# Antibody Fv designs against a DUF3263 protein from Rhodococcus opacus

The target is a DUF3263 domain-containing protein from Rhodococcus opacus, and the sequence used may represent a single domain of it. The site considered here consists of helical surfaces and a short, proline-rich loop.

Target sequence: MNRTDRQIARFVVMWAPFGWPPEDNAFVEFGMTSERLYSRCIEIIAVARRNHDLAHEEQTLVSRLAAVLMRRRVARLSERVA

Starting Fv: VH: QVQLQESGPGLVKPSETLSLTCTVSGGSISSDYVIWGWIRQPPGKGLEWIGSIIGGRFTNYNPSLKSRVTISVDTSKNQFSLKMNSMTAADTAVYYCARSDLEFDYSPYGNRISAFDYWGQGTLVTVSS VL: QSALTQPPSVSGAPGQRVAISCTGSSANIGAGNYVHWYQQLPRTAPKLLIYGNSKRPSGVPDRFSGSQSGTSASLVITGLQPEDEADYFCQSWDSSLRATVFGTGTKVTVL

Predicted starting complex, target first:
Amino acid sequence: MNRTDRQIARFVVMWAPFGWPPEDNAFVEFGMTSERLYSRCIEIIAVARRNHDLAHEEQTLVSRLAAVLMRRRVARLSERVA
Amino acid sequence: QVQLQESGPGLVKPSETLSLTCTVSGGSISSDYVIWGWIRQPPGKGLEWIGSIIGGRFTNYNPSLKSRVTISVDTSKNQFSLKMNSMTAADTAVYYCARSDLEFDYSPYGNRISAFDYWGQGTLVTVSS
Amino acid sequence: QSALTQPPSVSGAPGQRVAISCTGSSANIGAGNYVHWYQQLPRTAPKLLIYGNSKRPSGVPDRFSGSQSGTSASLVITGLQPEDEADYFCQSWDSSLRATVFGTGTKVTVL
Repeated sequence: MNRTDRQIARFVVMWAPFGWPPEDNAFVEFGMTSERLYSRCIEIIAVARRNHDLAHEEQTLVSRLAAVLMRRRVARLSERVA
Repeated sequence: QVQLQESGPGLVKPSETLSLTCTVSGGSISSDYVIWGWIRQPPGKGLEWIGSIIGGRFTNYNPSLKSRVTISVDTSKNQFSLKMNSMTAADTAVYYCARSDLEFDYSPYGNRISAFDYWGQGTLVTVSS
Repeated sequence: QSALTQPPSVSGAPGQRVAISCTGSSANIGAGNYVHWYQQLPRTAPKLLIYGNSKRPSGVPDRFSGSQSGTSASLVITGLQPEDEADYFCQSWDSSLRATVFGTGTKVTVL
């Protein structure tokens, strides 16, 4: 996986105990809004899943990122229903 | 074994800034997926989370304290610190530093573990004129 | 401030069972966030007793057990011993506040 994708994935996974990264932190670190960060992570997962040469640590990171994205998707659906 | 030790002044005057340091041994302050926190306990009362820093990089603060709290890291000394501005008598408490080692649940719907498994002994900070 | 609610005190005779409730809300325990428990002996730092709702760290006796249901959690001590006399705190994550929250604390007295 390329360096930038790994840095973004690690950022999102490290924040996960506290939820989705705050807008200010995403902007300072990557110049992104929360929604752009989410869309970029979807792309990162898609690219990574087509890569058959991922190291074990990278495979674990991608799996954790996918789990975090699923939790955010469920949370956003719950907000719209409320 | 990871060990944590608080250091700093035991007495602070009203309106002044508290500065505490936690020295970590037996582990790196910059380890990814490790959470370093500050928790306080007024005498005879319960625990209140002040804030945490993740992997030596990202801070999260108790919303009720956020405007006057800063947590920072000195990687060269393997330390993390608490600054709290505008101290009052209500801030008199035992201050603890603590570690949480993140265990990641691989389930798509899993919950994160953020338990504090190592604590310092605590340091009493009294705010008095 | 939003805290998890615990009874101020519970008591039992040696060998008996006591239970400590931890009542939260849909923003913390009810959001599916883990509950952790700490034991604090007099004049000492808190010690992790139960994590991830029900898991015991190495060295914690199996007479301590935790559970979670709905917006609440429970710590149960069976075979109560004199050394179990301490304060007990629950902890969870509050997704609305984006904050760690502790329970109000429960003093366990061994009669």

Nothing here has been assayed, and all structures and effects on binding are model predictions. Binder residues are marked VH or VL and numbered sequentially along each chain, not by an antibody numbering scheme. Each mutant is made from, and compared with, the parent, meaning the best design up to that point.

## Mutant 1: VH G110->M

There is reason to expect that VH G110->M makes binding neither stronger nor weaker. The starting design cannot be placed reliably on the target, so this CDR-H3 glycine has no contacts to compare. In the mutant, the backbone of VH M110 forms a hydrogen bond to target R71, an interaction that does not require a methionine side chain. The parent is kept.

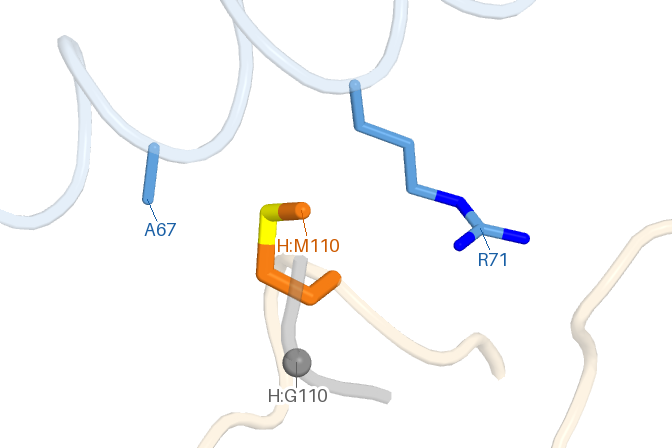
VH G110->M near target A67 and R71, with the old side chain in gray, the new one in orange and target residues in blue. The close-ups each come from a single predicted structure, whose polar contacts are dashed; the text counts only contacts that most of the models share.

## Mutant 2: VH I54->V + VH R57->Y + VH P108->D

With VH I54->V + VH R57->Y + VH P108->D, predicted binding goes down. The changes shorten an aliphatic side chain and remove a positive charge in CDR-H2, and replace a rigid proline with an acid in CDR-H3. Neither parent nor mutant has a dependable binding mode, so contacts cannot explain the decline. None of the changes is kept.

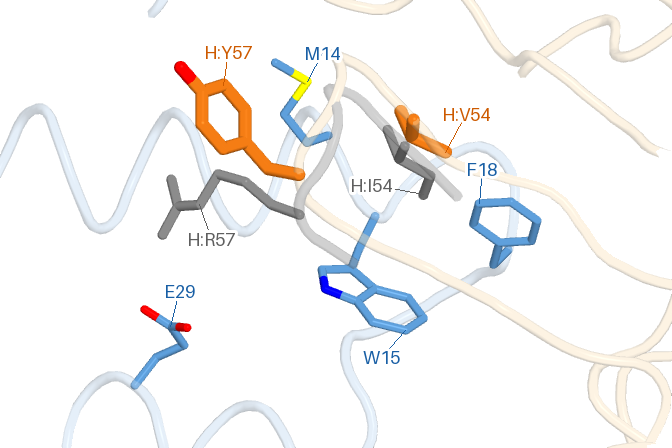
VH I54->V + VH R57->Y, shown with target M14, W15, F18 and E29.

## Mutant 3: VH Y109->L

If the binder takes on VH Y109->L, its predicted engagement with the target is about the same. The position of the Fv remains uncertain with either an aromatic or an aliphatic residue at this CDR-H3 site, so the comparison says little about which suits it. The parent stays.

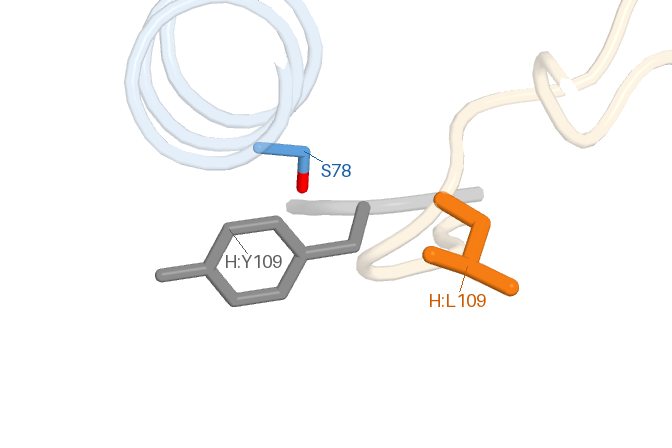
VH Y109->L near target S78, with the old binder laid onto the new pose.

## Mutant 4: VH R112->V

The VH R112->V change is predicted to boost affinity for the target. Where the parent has no settled binding mode, the mutant places VH V112 of CDR-H3 against target A16. A compact hydrophobic side chain suits that small nonpolar residue, and removing the arginine may also relieve repulsion from nearby target R64 and R71. This mutant becomes the parent.

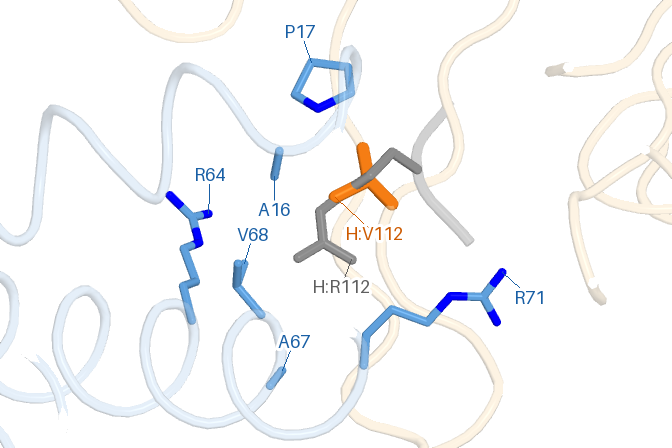
VH R112->V, shown with target A16, P17, R64 and R71.

## Mutant 5: VH Y33->F

Modelled engagement of the target by the VH Y33->F variant is essentially unchanged. Both rings at this CDR-H1 position lie against target V13 and M14, which suggests that the hydroxyl is dispensable. Nearby, VH D32 gains contact with target M14, while VH I35 loses target F18. The change is not carried forward here.

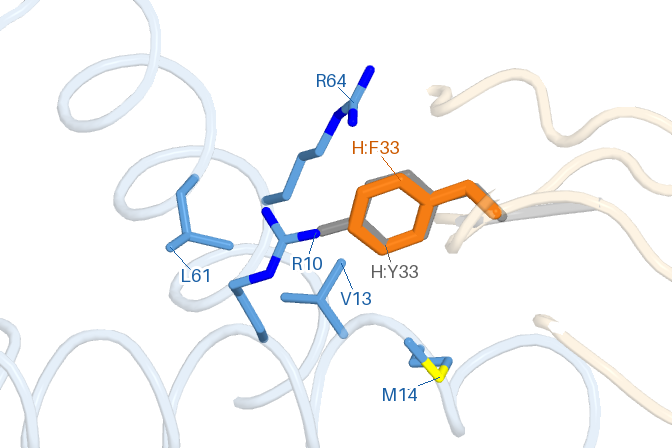
VH Y33->F, shown with target R10, V13 and M14.

## Mutant 6: VH D32->E + VH Y33->F + VH F58->Y

VH D32->E + VH Y33->F + VH F58->Y is expected to make binding stronger. VH E32 keeps the salt bridge to target R10, and its longer side chain also rests against target R10 and M14. VH F33 retains target V13 and M14. In CDR-H2, VH Y58 preserves the ring contacts with target F11, M14 and W15 and adds a hydrogen bond to target E29, which phenylalanine cannot make.

Because VH Y33->F alone is neutral, the gain probably involves VH E32, VH Y58 or both. All three changes enter the parent.

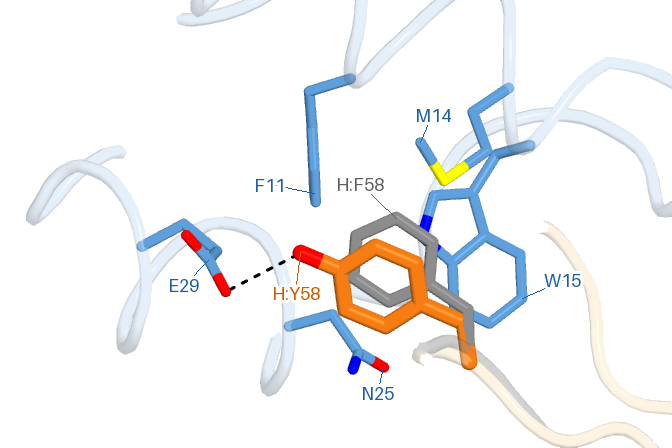
VH F58->Y, shown with target F11, M14, W15 and E29.

## Mutant 7: VH Y106->E + VH V112->P + VH S114->T

For VH Y106->E + VH V112->P + VH S114->T, computed binding falls sharply. VH Y106 lies along target S63, R64 and A67, whereas the glutamate finds no lasting partner. VH P112 keeps target P17 and adds target R71, and VH T114 sits more fully against target P17 than the serine does. VH Y109 gains target M70, but VH S52 loses target F18 and VL A31 loses a backbone hydrogen bond to target R71.

Proline could distort CDR-H3, although these simultaneous changes in one loop cannot be separated. The parent is retained.

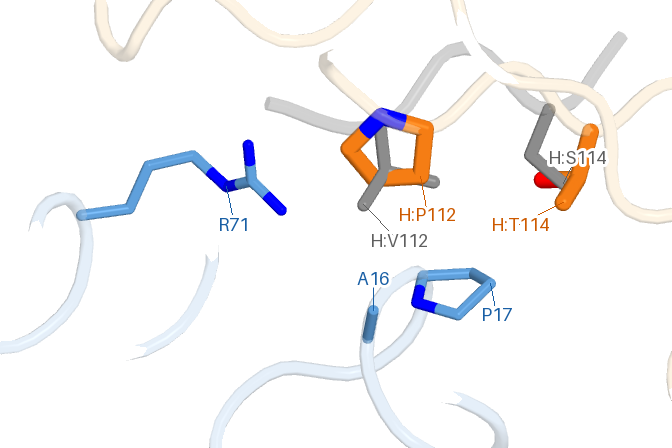
VH V112->P + VH S114->T, shown with target A16, P17 and R71.

## Mutant 8: VL W93->L

If the binder takes on VL W93->L, its predicted engagement with the target is enhanced. Both residues at this CDR-L3 position contact target F18, but the surroundings shift. Framework residue VH W49 now reaches target F18, and VH I54 and VH N60 reach target W15. In exchange, VH I54 leaves target P17, and hydrogen bonds are lost from VH Y58 to target E29 and from VL R98 to the backbone of target F18.

The smaller leucine may let these target aromatics settle more closely against VH, outweighing the lost polar bonds. This mutant is the new parent.

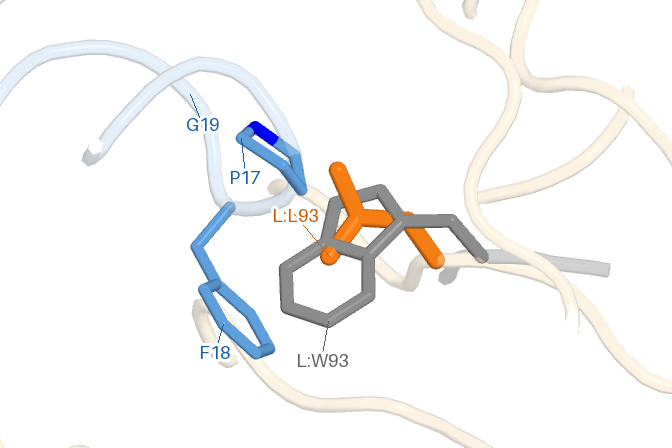
VL W93->L, shown with target P17, F18 and G19.

## Mutant 9: VH Y58->I + VH S114->D + VL T100->S

The combination VH Y58->I + VH S114->D + VL T100->S severely compromises predicted affinity. VH I58 still meets target F11, M14 and W15 but no longer reaches target E29. VH D114 only grazes target P17, a nonpolar ring with little to offer a carboxylate, and VL S100 gives up the threonine's marginal contact with target F18. VH I54 also loses target W15, and VH F104 loses target V68. The losses are spread across the interface and cannot be assigned to one change. The parent stands.

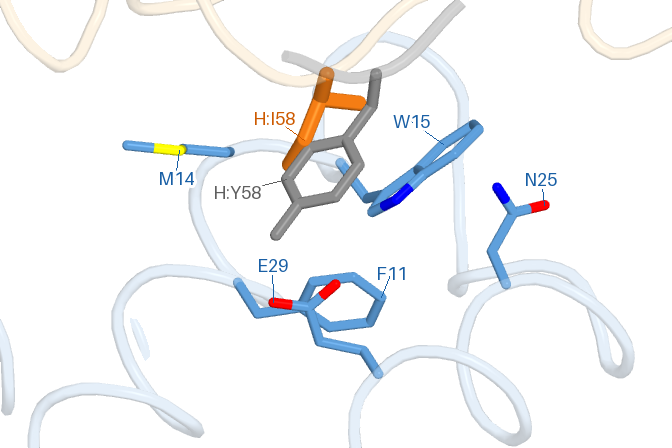
VH Y58->I, shown with target F11, M14, W15 and E29.

## Mutant 10: VH E32->D + VH L102->I + VH Y106->E

Engagement of the target by the VH E32->D + VH L102->I + VH Y106->E variant intensifies in the model. VH D32 lies less closely along target R10 but keeps the salt bridge and the contact with target M14. In CDR-H3, VH I102 adds target M14 to the leucine's contact with target P17, while VH E106 gives up target S63 and A67. Elsewhere, VH I35 gains target F18, VH Y109 gains target M70, and VH N111 loses target R71.

A better hydrophobic fit of the isoleucine is plausible but not tested alone. VH Y106->E is evidently tolerated here, which points toward the other changes as the problem in mutant 7. All three changes are carried forward.

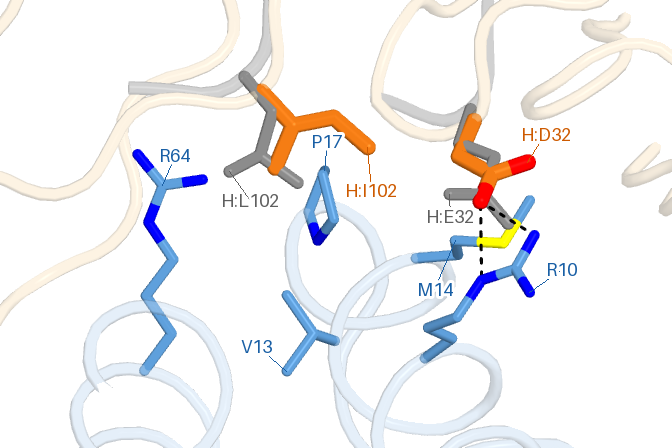
VH L102->I + VH E32->D, shown with target R10, M14 and P17.

## Mutant 11: VH D32->Y

There is reason to expect that VH D32->Y leaves binding much as it is. The tyrosine replaces the salt bridge to target R10 with a hydrogen bond and lies against target R10 and M14. VH F33 also gains target R10, and VH R57 gains target M14. The added contact may offset the lost charge pair, so an acid appears optional here. The parent keeps its aspartate.

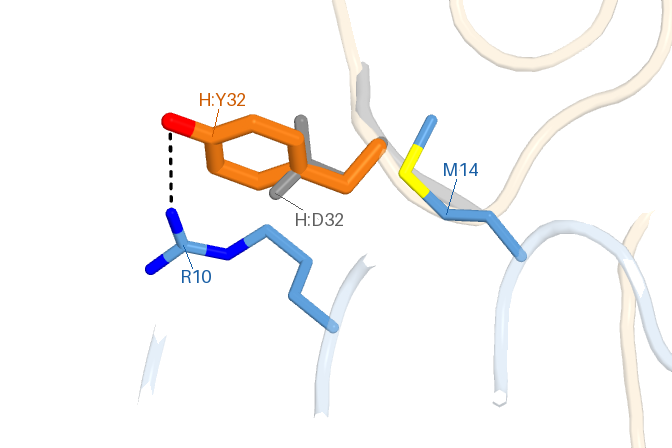
VH D32->Y, shown with target R10 and M14.

## Mutant 12: VH I54->S + VH Y58->I + VH I102->W

With VH I54->S + VH Y58->I + VH I102->W, predicted binding drops steeply. VH I54 spans target M14, W15 and F18, whereas the small, polar serine merely brushes target M14. VH I58 again loses target E29. The bulky VH W102 keeps target P17 but trades target M14 for V13 and A16.

The neighbors rearrange too: VH F33 shifts from target M14 to R64, VH F104 shifts from target V13 to A16, and VH Y109 loses target M70. Poorer coverage of the hydrophobic patch is a likely explanation, though no single change is isolated. The mutant is set aside.

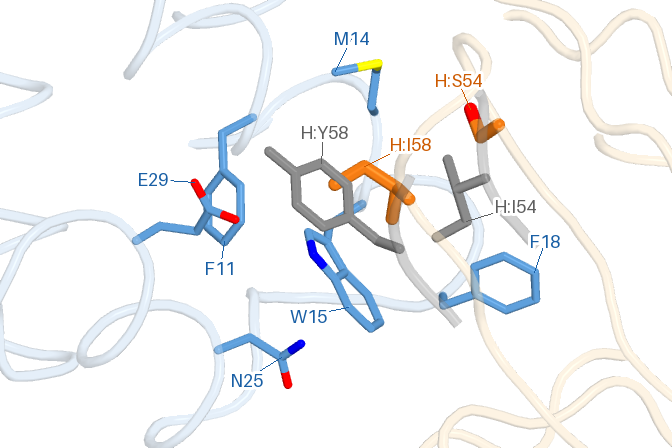
VH Y58->I + VH I54->S, shown with target M14, W15, F18 and E29.

## Mutant 13: VH G110->Y

If the binder takes on VH G110->Y, its modelled engagement with the target is preserved. The glycine makes only glancing contact with target A67, and the tyrosine rests against it without evident benefit. Together with mutant 1, this suggests a position that accepts large side chains but gains little from them. The parent is unchanged.

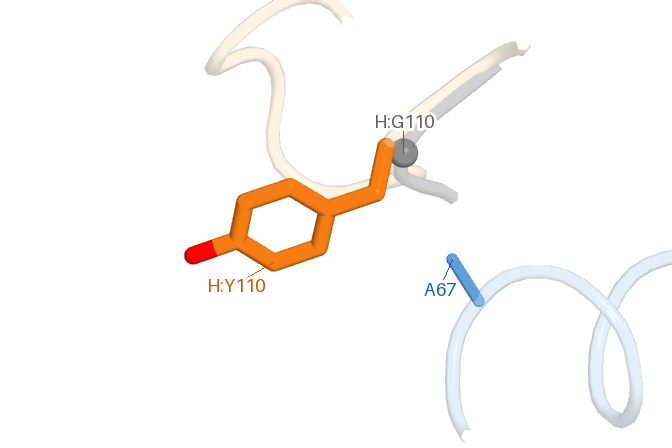
VH G110->Y beside target A67.

## Mutant 14: VH F104->L

The VH F104->L change is predicted to compromise affinity. In CDR-H3, VH F104 bridges target V13, R64, A67 and V68, while leucine retains only target R64. Since both side chains are hydrophobic, the size and flat shape of the ring probably matter for spanning the target's helices. The phenylalanine stays.

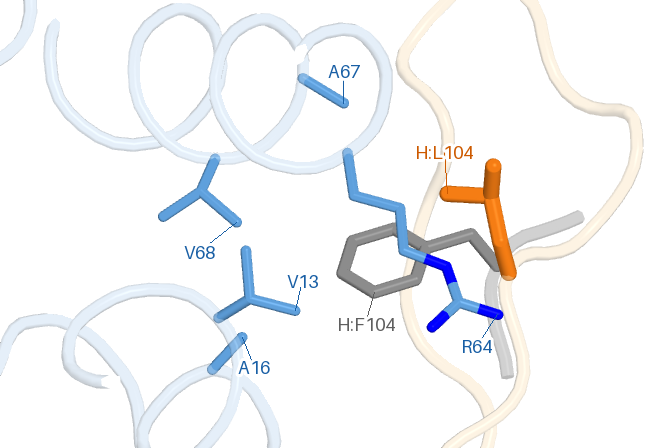
VH F104->L, shown with target V13, R64, A67 and V68.

## Mutant 15: VH N60->Q

Computed engagement by the VH N60->Q variant stays about level. The longer amide in CDR-H2 keeps target F18 but loses target W15, and both VH I35 and VL R98 lose nonpolar contact with target F18. Against this, VH F33 gains target R10, and hydrogen bonds return from VH Y58 to target E29 and from VL R98 to the backbone of target F18. These shifts seem to cancel, and the parent is kept.

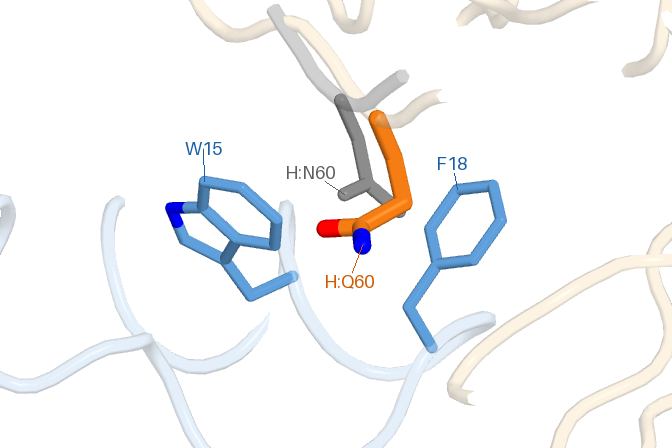
VH N60->Q, shown with target W15 and F18.

## Mutant 16: VH F33->Y + VH Y58->I + VL T100->S

VH F33->Y + VH Y58->I + VL T100->S is expected to make binding much weaker. VH Y33 keeps target V13 and M14, VL S100 skims target F18 as the threonine does, and VH I58 once more loses target E29. VH R57 gains target M14 and VH F104 gains target A16, but VH D32, VH I35 and VH I54 lose target M14, F18 and W15, respectively.

The exchange at VH 33 is neutral in mutant 5, and every mutant containing VH Y58->I fares far worse than its parent. Loss of this aromatic ring is thus the leading suspect, although it is never tested alone. The parent remains.

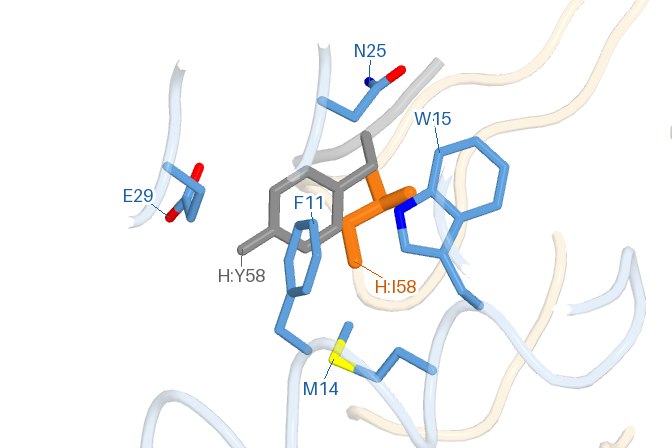
VH Y58->I, shown with target F11, M14, W15 and E29.

## Mutant 17: VH I35->D + VH Y109->D + VL L93->W

For VH I35->D + VH Y109->D + VL L93->W, predicted binding goes down markedly. In CDR-H1, VH D35 loses target P17 and puts a charge beside target F18. VH D109 abandons the tyrosine's contacts with target M70 and V74. VL W93 still touches target F18, but reverses the favorable change of mutant 8.

VH W49 and VL R98 lose nonpolar contact with target F18, and VH I102 loses target M14. New contacts, from VH S52 to target F18 and VH N111 to target R71, and a hydrogen bond from VL R98 to the target F18 backbone apparently do not compensate. Acids are a poor match for these nonpolar surfaces, and all three changes may contribute. None is kept.

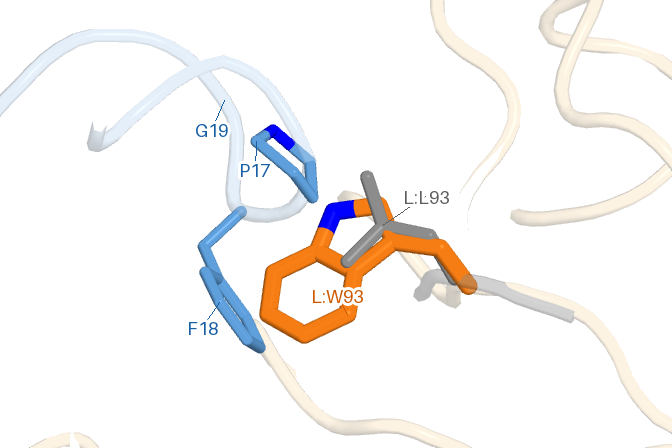
VL L93->W, shown with target P17, F18 and G19.

## Final design and what the target favors

The best design is mutant 10, which differs from the start by VH Y33->F + VH F58->Y + VH L102->I + VH Y106->E + VH R112->V + VL W93->L. Its predicted binding is far better than that of the starting Fv, and its interface is modelled with confidence.

Final Fv: VH: QVQLQESGPGLVKPSETLSLTCTVSGGSISSDFVIWGWIRQPPGKGLEWIGSIIGGRYTNYNPSLKSRVTISVDTSKNQFSLKMNSMTAADTAVYYCARSDIEFDESPYGNVISAFDYWGQGTLVTVSS VL: QSALTQPPSVSGAPGQRVAISCTGSSANIGAGNYVHWYQQLPRTAPKLLIYGNSKRPSGVPDRFSGSQSGTSASLVITGLQPEDEADYFCQSLDSSLRATVFGTGTKVTVL

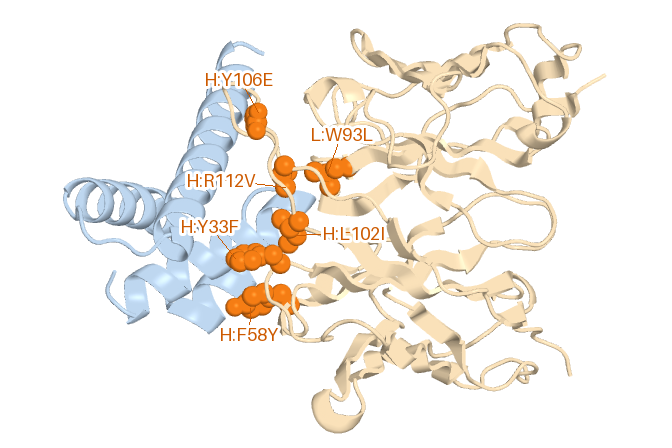
The whole final complex, with the target in pale blue, the binder in pale orange and side chains that differ from the start as orange spheres.

The predictions favor close, largely hydrophobic coverage of the target from F11 to F18. Aromatic rings suit VH 33, against target V13 and M14, and VH 58, against target F11, M14 and W15. Aliphatic side chains at VH 35, VH 54 and VH 102 cover target M14, W15, P17 and F18, with VH V112 against target A16 and P17. Around target F18, leucine is preferred to tryptophan at VL 93, alongside VH W49, VH N60 and VL R98, which also reaches target P22 and the backbone of target W20.

Toward the later helix, the predictions favor phenylalanine at VH 104 to link target V13 with R64, A67 and V68, while VH Y109 covers target M70 and V74. At the polar edge, VH 32 can meet target R10 with either an acid or a tyrosine, and VH 60 and VH 110 allow some variation.

The clearest things to avoid are arginine at VH 112, leucine at VH 104 and tryptophan at VL 93. On evidence from combined changes only, the predictions also disfavor isoleucine at VH 58, serine at VH 54, tryptophan at VH 102, proline at VH 112, and acids facing nonpolar target residues at VH 35, VH 109 or VH 114.